A minibinder for a fungal NADP-dependent oxidoreductase

The surface this binder covers is made mostly of loops and helices, with aromatic and aliphatic side chains set among polar and charged ones. It belongs to a fungal NADP-dependent oxidoreductase domain-containing protein, and the binder is a helical minibinder of 83 residues. Every structure and verdict here comes from computation, not from an experiment.

Target sequence: MSTASLPTPLPTKPLGTDGPIVPAMAVGMMSLGGAYGPGGDDPSRLAFLDALYAIGARHWDNADIYGDSEDLVGKWITANPEKRKDVFLTTKFGFTGTITTRALNSDPAYVKEACARSLERLKTDYIDLYYCHRVDGKTPIEETVKAMVELKNQGKIKYIGLSEVTASTIRRAHAVHPITALQIEYSPWALDIETISGPGAGPPSILDTCKELGIAVVAYSPLGRGFLTGAIKSPADVAGDWRKMLPRFQPENFDKNFELVRKIEEIARSKGVTPSQLVLAFLLAQWDGVHPLFGTKSVDRAEENLAALSVKLTDDEIRAVRKACDDCVITGSRYPEGATLLLLGETPELKKA

Starting binder sequence: MRVTLEELKEVYSEEDAEAIYDALMDFKDKYADSDDGVAQFNAFAKLFQFIKDRIGPENAMFALLIAAQDFGVLELYEDFFHF

Each mutant is built from and compared with the template, meaning the best design so far. Edits are always in the binder.

1. What happens with Leu8 to Arg in helix 1, Phe71 to Gln in helix 4 and Phe83 to Leu at the C-terminus? The combination is disfavored by the calculation, and the starting design remains the template. Neither version can be placed reliably on the target, so contacts cannot explain the difference.

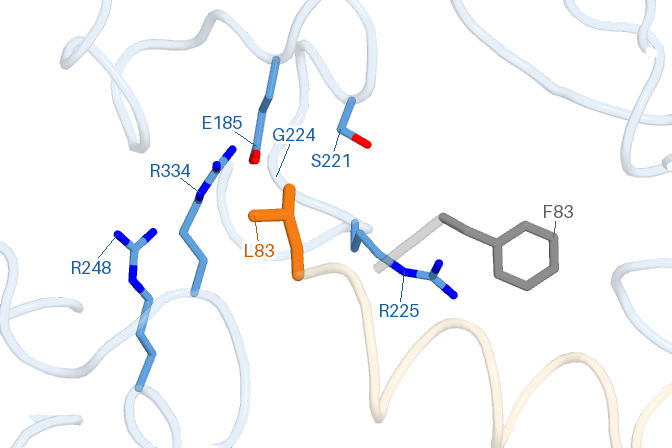
Phe83 to Leu near target Arg225, Arg248 and Arg334, with the old binder laid onto the new pose, the old side chain gray, the new one orange and target residues blue. Each close-up shows one of several predicted models, with close polar atoms joined by dashes; some don't hold up in repeat predictions, and the text doesn't count them.

2. How does His82 to Pro, in the C-terminal tail, fare? The calculation strongly favors it, and this mutant becomes the template. The binder now takes a definite position, with Pro82 resting against target Tyr335, Ala339, Leu342 and Leu343 and its backbone hydrogen-bonded to target Arg134. Proline restricts the backbone and offers a compact nonpolar ring, which may shape the tail to fit this hydrophobic patch.

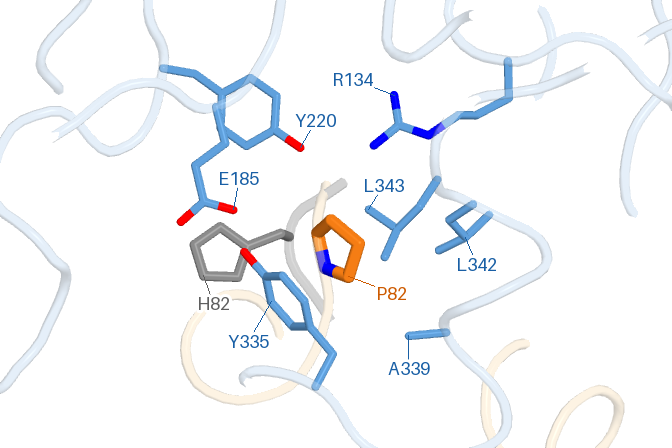
His82 to Pro among target Arg134, Tyr335, Ala339, Leu342 and Leu343.

3. What of Phe48 to Ile and Gln49 to Tyr in helix 3, together with Leu74 to Val in helix 5? This set is strongly disfavored. In the template, Phe48 lies against target Met245 and Pro336, Gln49 grazes that same methionine, and Leu74 meets target Met30 and Tyr66. The mutant has no dependable placement. Shrinking the hydrophobic side chains may weaken their packing, but no single edit can be blamed.

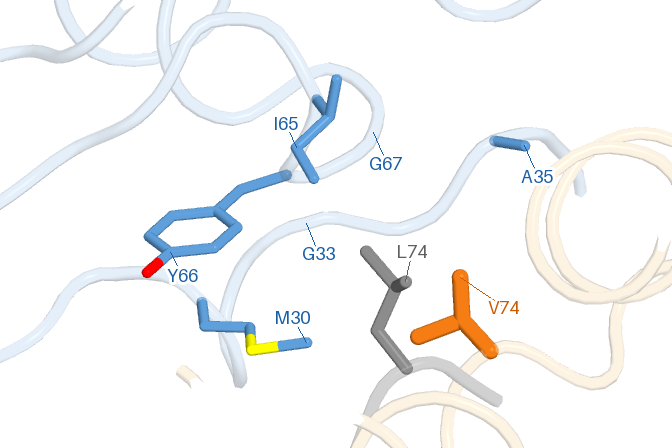
Leu74 to Val beside target Met30, Ile65 and Tyr66.

4. What does Phe62 to His do in helix 4? It is heavily disfavored by the calculation. Phe62 nestles among target Phe95, Ala103, Leu104, Leu341 and Leu342, of which histidine keeps only Ala103. Binder Asn42 gains target Trp242, but binder Phe80 and Pro82 part from target Met245 and Leu342, respectively. In this template, the smaller, more polar ring seems to give up packing without enough in return.

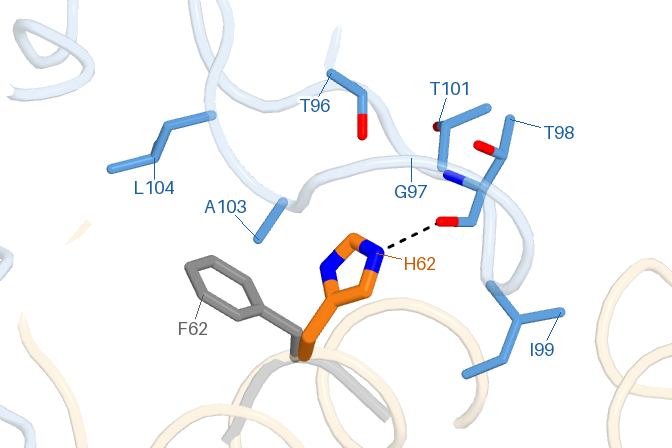
Phe62 to His near target Thr98, Thr101, Ala103 and Leu104.

5. And Phe80 to Met, in helix 5? The calculation strongly disfavors it. The ring contacts target Met245 and Leu246, whereas methionine meets target Pro336. Despite some new contacts elsewhere, binder Ala45 loses target Trp242, and binder Phe48 loses target Met245 and Pro336. The rigid ring may therefore help seat helix 3 as well as make its own contacts.

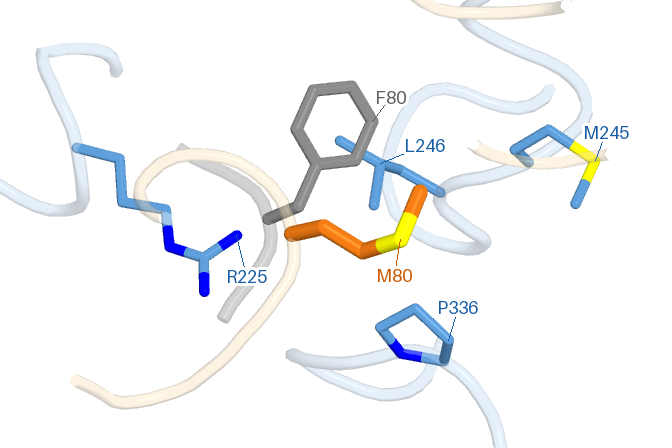
Phe80 to Met with target Met245, Leu246 and Pro336.

6. What follows from Phe81 to Tyr in the tail? This mutant is sharply disfavored. Phe81 leans on target Pro336, and with tyrosine the binder's position becomes uncertain. The only addition is a hydroxyl, which perhaps finds neither room nor a hydrogen-bond partner.

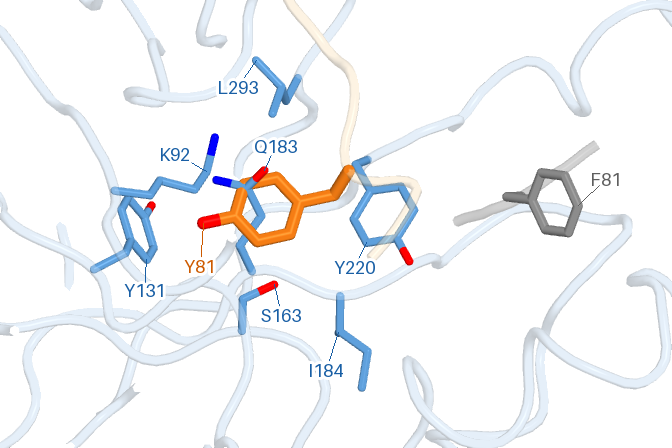
Phe81 to Tyr, with the mutant laid onto the earlier design's pose, near target Tyr131, Gln183 and Tyr220.

7. How does Phe62 to Tyr compare with the template? It is strongly disfavored by the calculation. The phenylalanine's packing against target Phe95, Ala103 and the nearby leucines gives way to a complex with no settled arrangement. Aromaticity alone appears insufficient, and a hydroxyl may be costly to bury among those nonpolar groups.

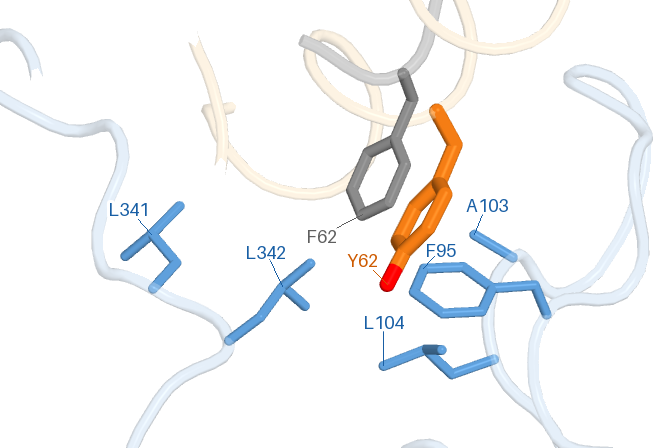
Phe62 to Tyr among target Phe95, Ala103, Leu104, Leu341 and Leu342.

8. What about Phe62 to Met? The calculation disfavors this by a wide margin too, and again cannot place the binder with confidence. Methionine is hydrophobic but flexible, and may fill the space between target Phe95 and Leu342 less well than a flat ring does.

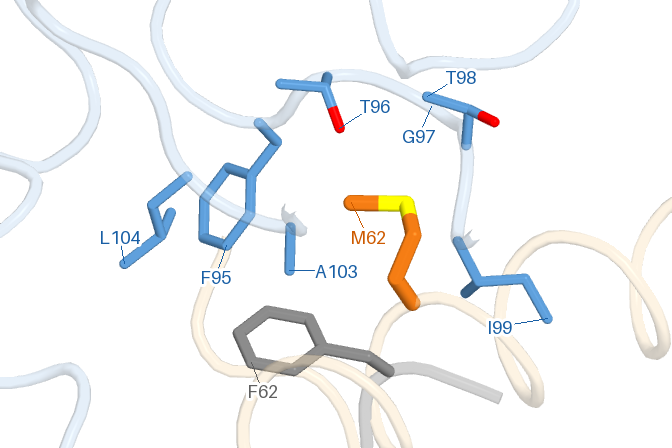
Phe62 to Met near target Phe95, Ile99, Ala103 and Leu104.

9. What is the effect of Lys46 to Trp in helix 3? The edit is strongly disfavored. Lys46 has no consistent target partner in this template, yet the mutant loses its well-defined placement. Lost contacts do not explain that, though the bulky indole may be hard to accommodate.

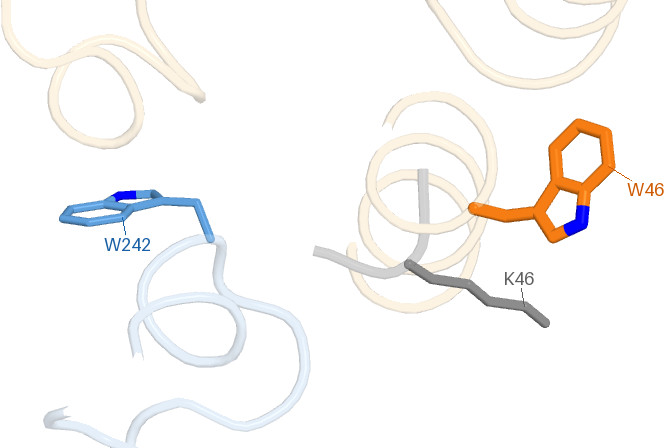
Lys46 to Trp beside target Trp242.

10. What happens when Phe62 to His and Ala63 to Val in helix 4 accompany Phe83 to Ile in the tail? The calculation favors this mutant, and all three edits pass into the template. His62 trades most of the phenylalanine's packing for hydrogen bonds to the backbone of target Thr98 and Thr101, while still touching target Ala103. Ala63 brushes target Ile99, whereas Val63 has no steady partner. Ile83 preserves Phe83's packing against target Met30, Ile65, Tyr66 and Phe95, and its backbone hydrogen bonds to target Tyr66 and His133. Binder Val3, Glu10 and Val11 gain contacts around target Ile99 and Thr100, although binder Lys52 loses a salt bridge to target Glu337. Since His62 alone is strongly disfavored, its value seems to depend on the accompanying edits, whose separate contributions are unknown.

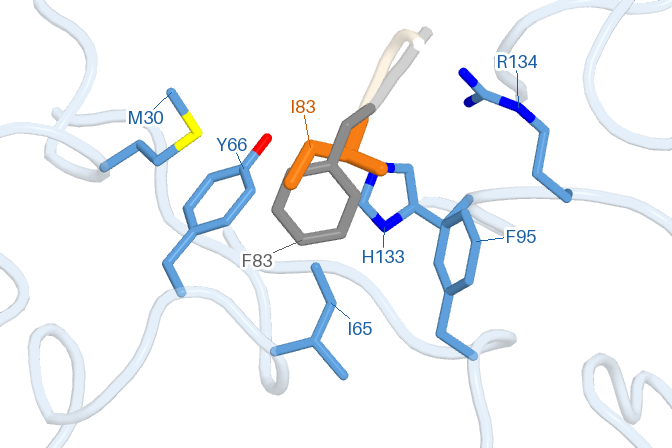
Phe83 to Ile among target Met30, Ile65, Tyr66, Phe95 and His133.

11. Where does Leu65 to Tyr, in helix 4, lead? The mutant is strongly disfavored. Leucine sits against target Ile65 and Phe95. Tyrosine keeps the former and hydrogen-bonds to its backbone, but loses the latter. Farther off, helix 3 gains some contacts while losing others with target Ala231, Ile232 and Phe249. The larger ring may disturb the overall fit more than a new hydrogen bond can repay.

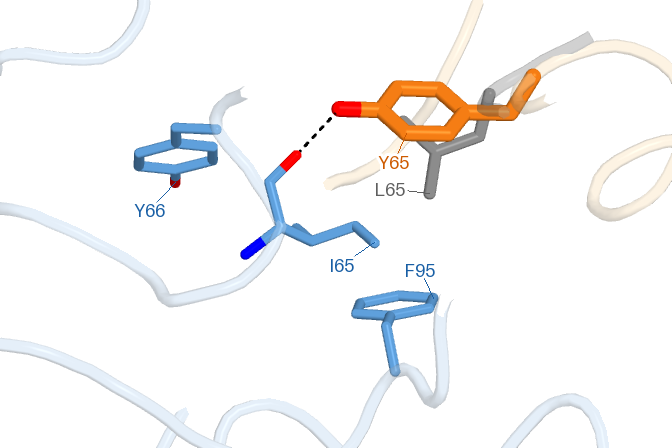
Binder Leu65 to Tyr beside target Ile65, Tyr66 and Phe95.

12. How is Met61 to Tyr, in the same helix, received? The calculation heavily disfavors it. Methionine contacts target Leu341 and Leu342, while tyrosine meets target Gly338, Ala339 and Leu342. The binder shifts, and its Val38 leaves target Ala231, Ile232 and Asp237. A flexible side chain probably suits this spot better than a broad ring.

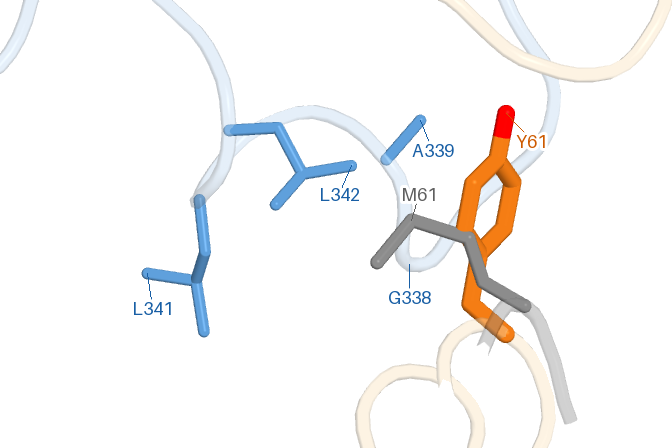
Met61 to Tyr with target Gly338, Ala339, Leu341 and Leu342.

13. What does Gln69 to Asn do in helix 4? It is neither favored nor disfavored, so the template keeps glutamine. Gln69 touches target Ile65 and shares a main-chain hydrogen bond with target Tyr36. The shorter amide instead bonds to the backbone of target Ile65 and Gly67, while some packing is lost elsewhere. Gains and losses appear to balance.

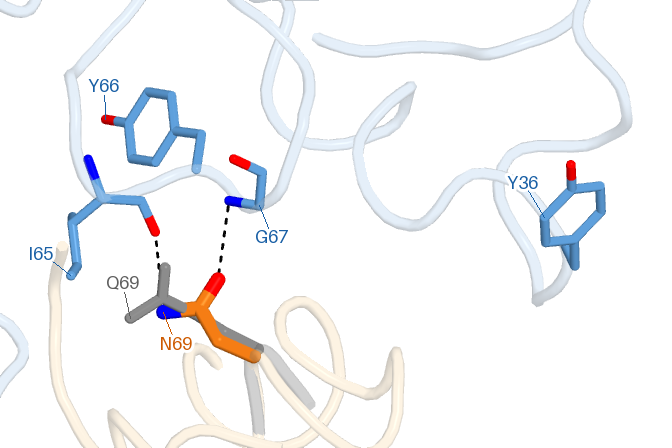
Gln69 to Asn near target Tyr36, Ile65 and Gly67.

14. What comes of Asp79 to Phe in helix 5? The calculation rates it about level with the template, which stays unchanged. Aspartate makes a salt bridge and a backbone hydrogen bond with target Arg248. Phenylalanine instead lies against target Arg225, Trp242, Leu246 and Phe249, its backbone bonding to that Arg225, and helix 3 rearranges its contacts. New packing plausibly offsets the lost charge pair.

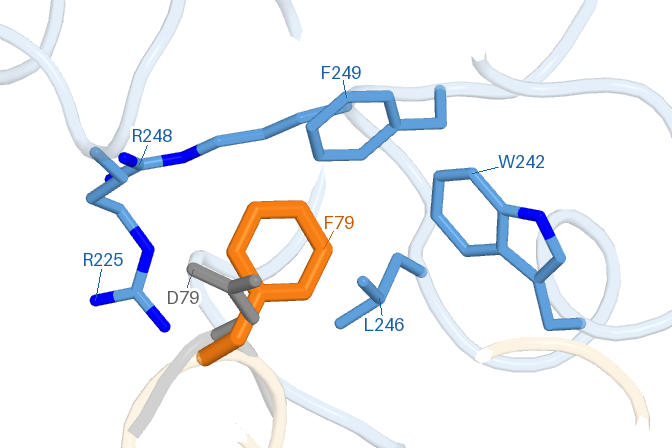
Asp79 to Phe among target Arg225, Trp242, Leu246, Arg248 and Phe249.

15. How do Phe41 to Ile in helix 3, Gln69 to Leu in helix 4 and Ile83 to Tyr in the tail fare together? They are disfavored by the calculation. Phe41 reaches target Ile232, Val238, Leu246 and Phe249, whereas isoleucine reaches target Ile232 and Trp242. Leu69 adds target Met30 but lacks the bond to target Tyr36. Tyr83 leaves target Ile65 and Phe95 for target Gln183, Tyr220 and Leu293, and hydrogen-bonds to target Asp61. The whole binder also moves, and the cost cannot be assigned to one edit.

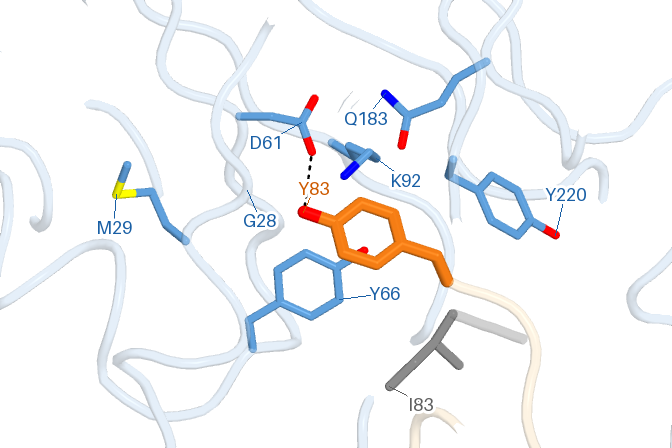
Ile83 to Tyr near target Asp61, Tyr66, Gln183 and Tyr220.

16. What results from Glu78 to Arg, a charge reversal in helix 5? The calculation shows no clear preference, and glutamate stays. Both side chains rest against target Met30, and binder Pro82 picks up target Leu342 in the mutant. The contact at position 78 probably relies on the nonpolar stem the two residues share, leaving charge of little consequence.

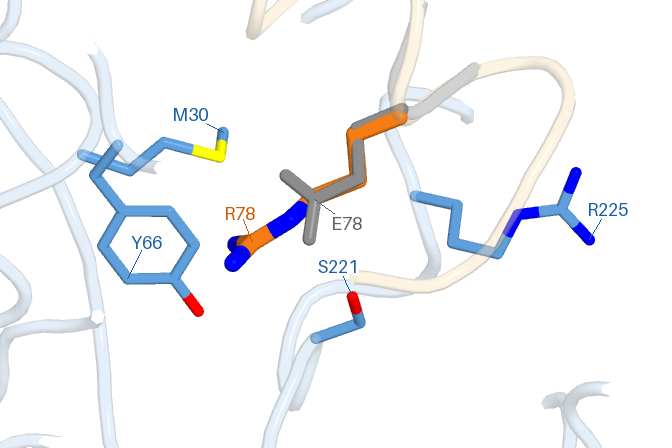
Glu78 to Arg with target Met30, Tyr66 and Arg225.

17. And Glu75 to Ile, a turn away along that helix? It is strongly disfavored. Isoleucine still touches target Ser31 but cannot make glutamate's hydrogen bond to it. Contacts change elsewhere too, including loss of the bond from binder Asn42 to the backbone of target Ala239. The result suggests that this serine is better served by a polar partner.

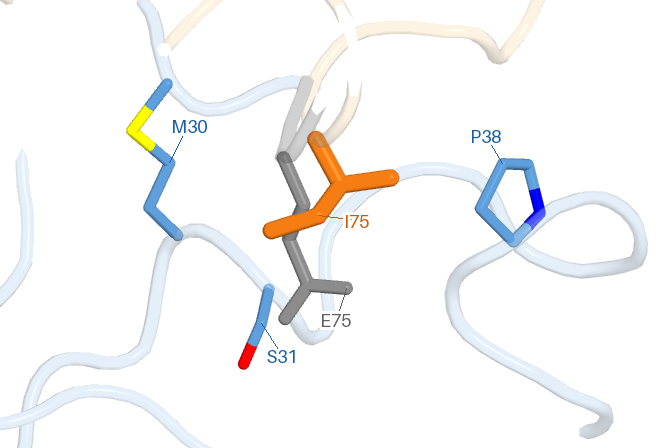
Glu75 to Ile beside target Met30, Ser31 and Pro38.

The best design overall is mutant 10, which carries Phe62 to His, Ala63 to Val, His82 to Pro and Phe83 to Ile. The calculation strongly favors it over the start and predicts its interface with confidence.

Final binder sequence: MRVTLEELKEVYSEEDAEAIYDALMDFKDKYADSDDGVAQFNAFAKLFQFIKDRIGPENAMHVLLIAAQDFGVLELYEDFFPI

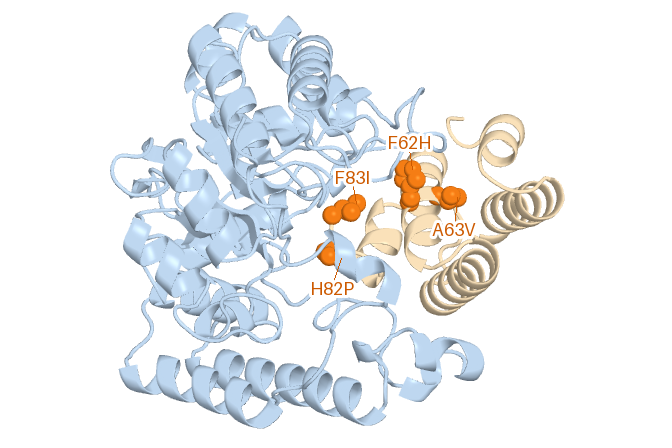
The whole final complex, with the target pale blue, the binder pale orange and the side chains that differ from the start as orange spheres.

What does this target want from a binder? The predictions favor a closely fitting, nonpolar tail. Pro82 is the clearest single improvement, and in the final design it sits against target Tyr220 and Tyr335 with a backbone bond to target Arg134. It is flanked by Phe81 on target Pro336 and Ile83 in the patch around target Met30, Tyr66 and Phe95.

Along the helices, the predictions favor hydrophobic residues of particular shapes: flexible Met61 against target Leu341 and Leu342, Leu65 against target Ile65 and Phe95, and Phe80 against target Leu246. Binder Phe41, Phe48 and Leu74 also supply packing, though they are edited only in combinations. Position 62 suits either phenylalanine for packing or, alongside Val63 and Ile83, histidine bonded to the target's loop backbone. Position 75 is favored as glutamate, hydrogen-bonded to target Ser31.

There is latitude for Asn69, Arg78 or Phe79 in the binder, each taken singly. The predictions argue against tyrosine at binder positions 61, 62, 65 and 81, methionine at 62 and 80, tryptophan at 46, isoleucine at 75, and His62 without its accompanying edits.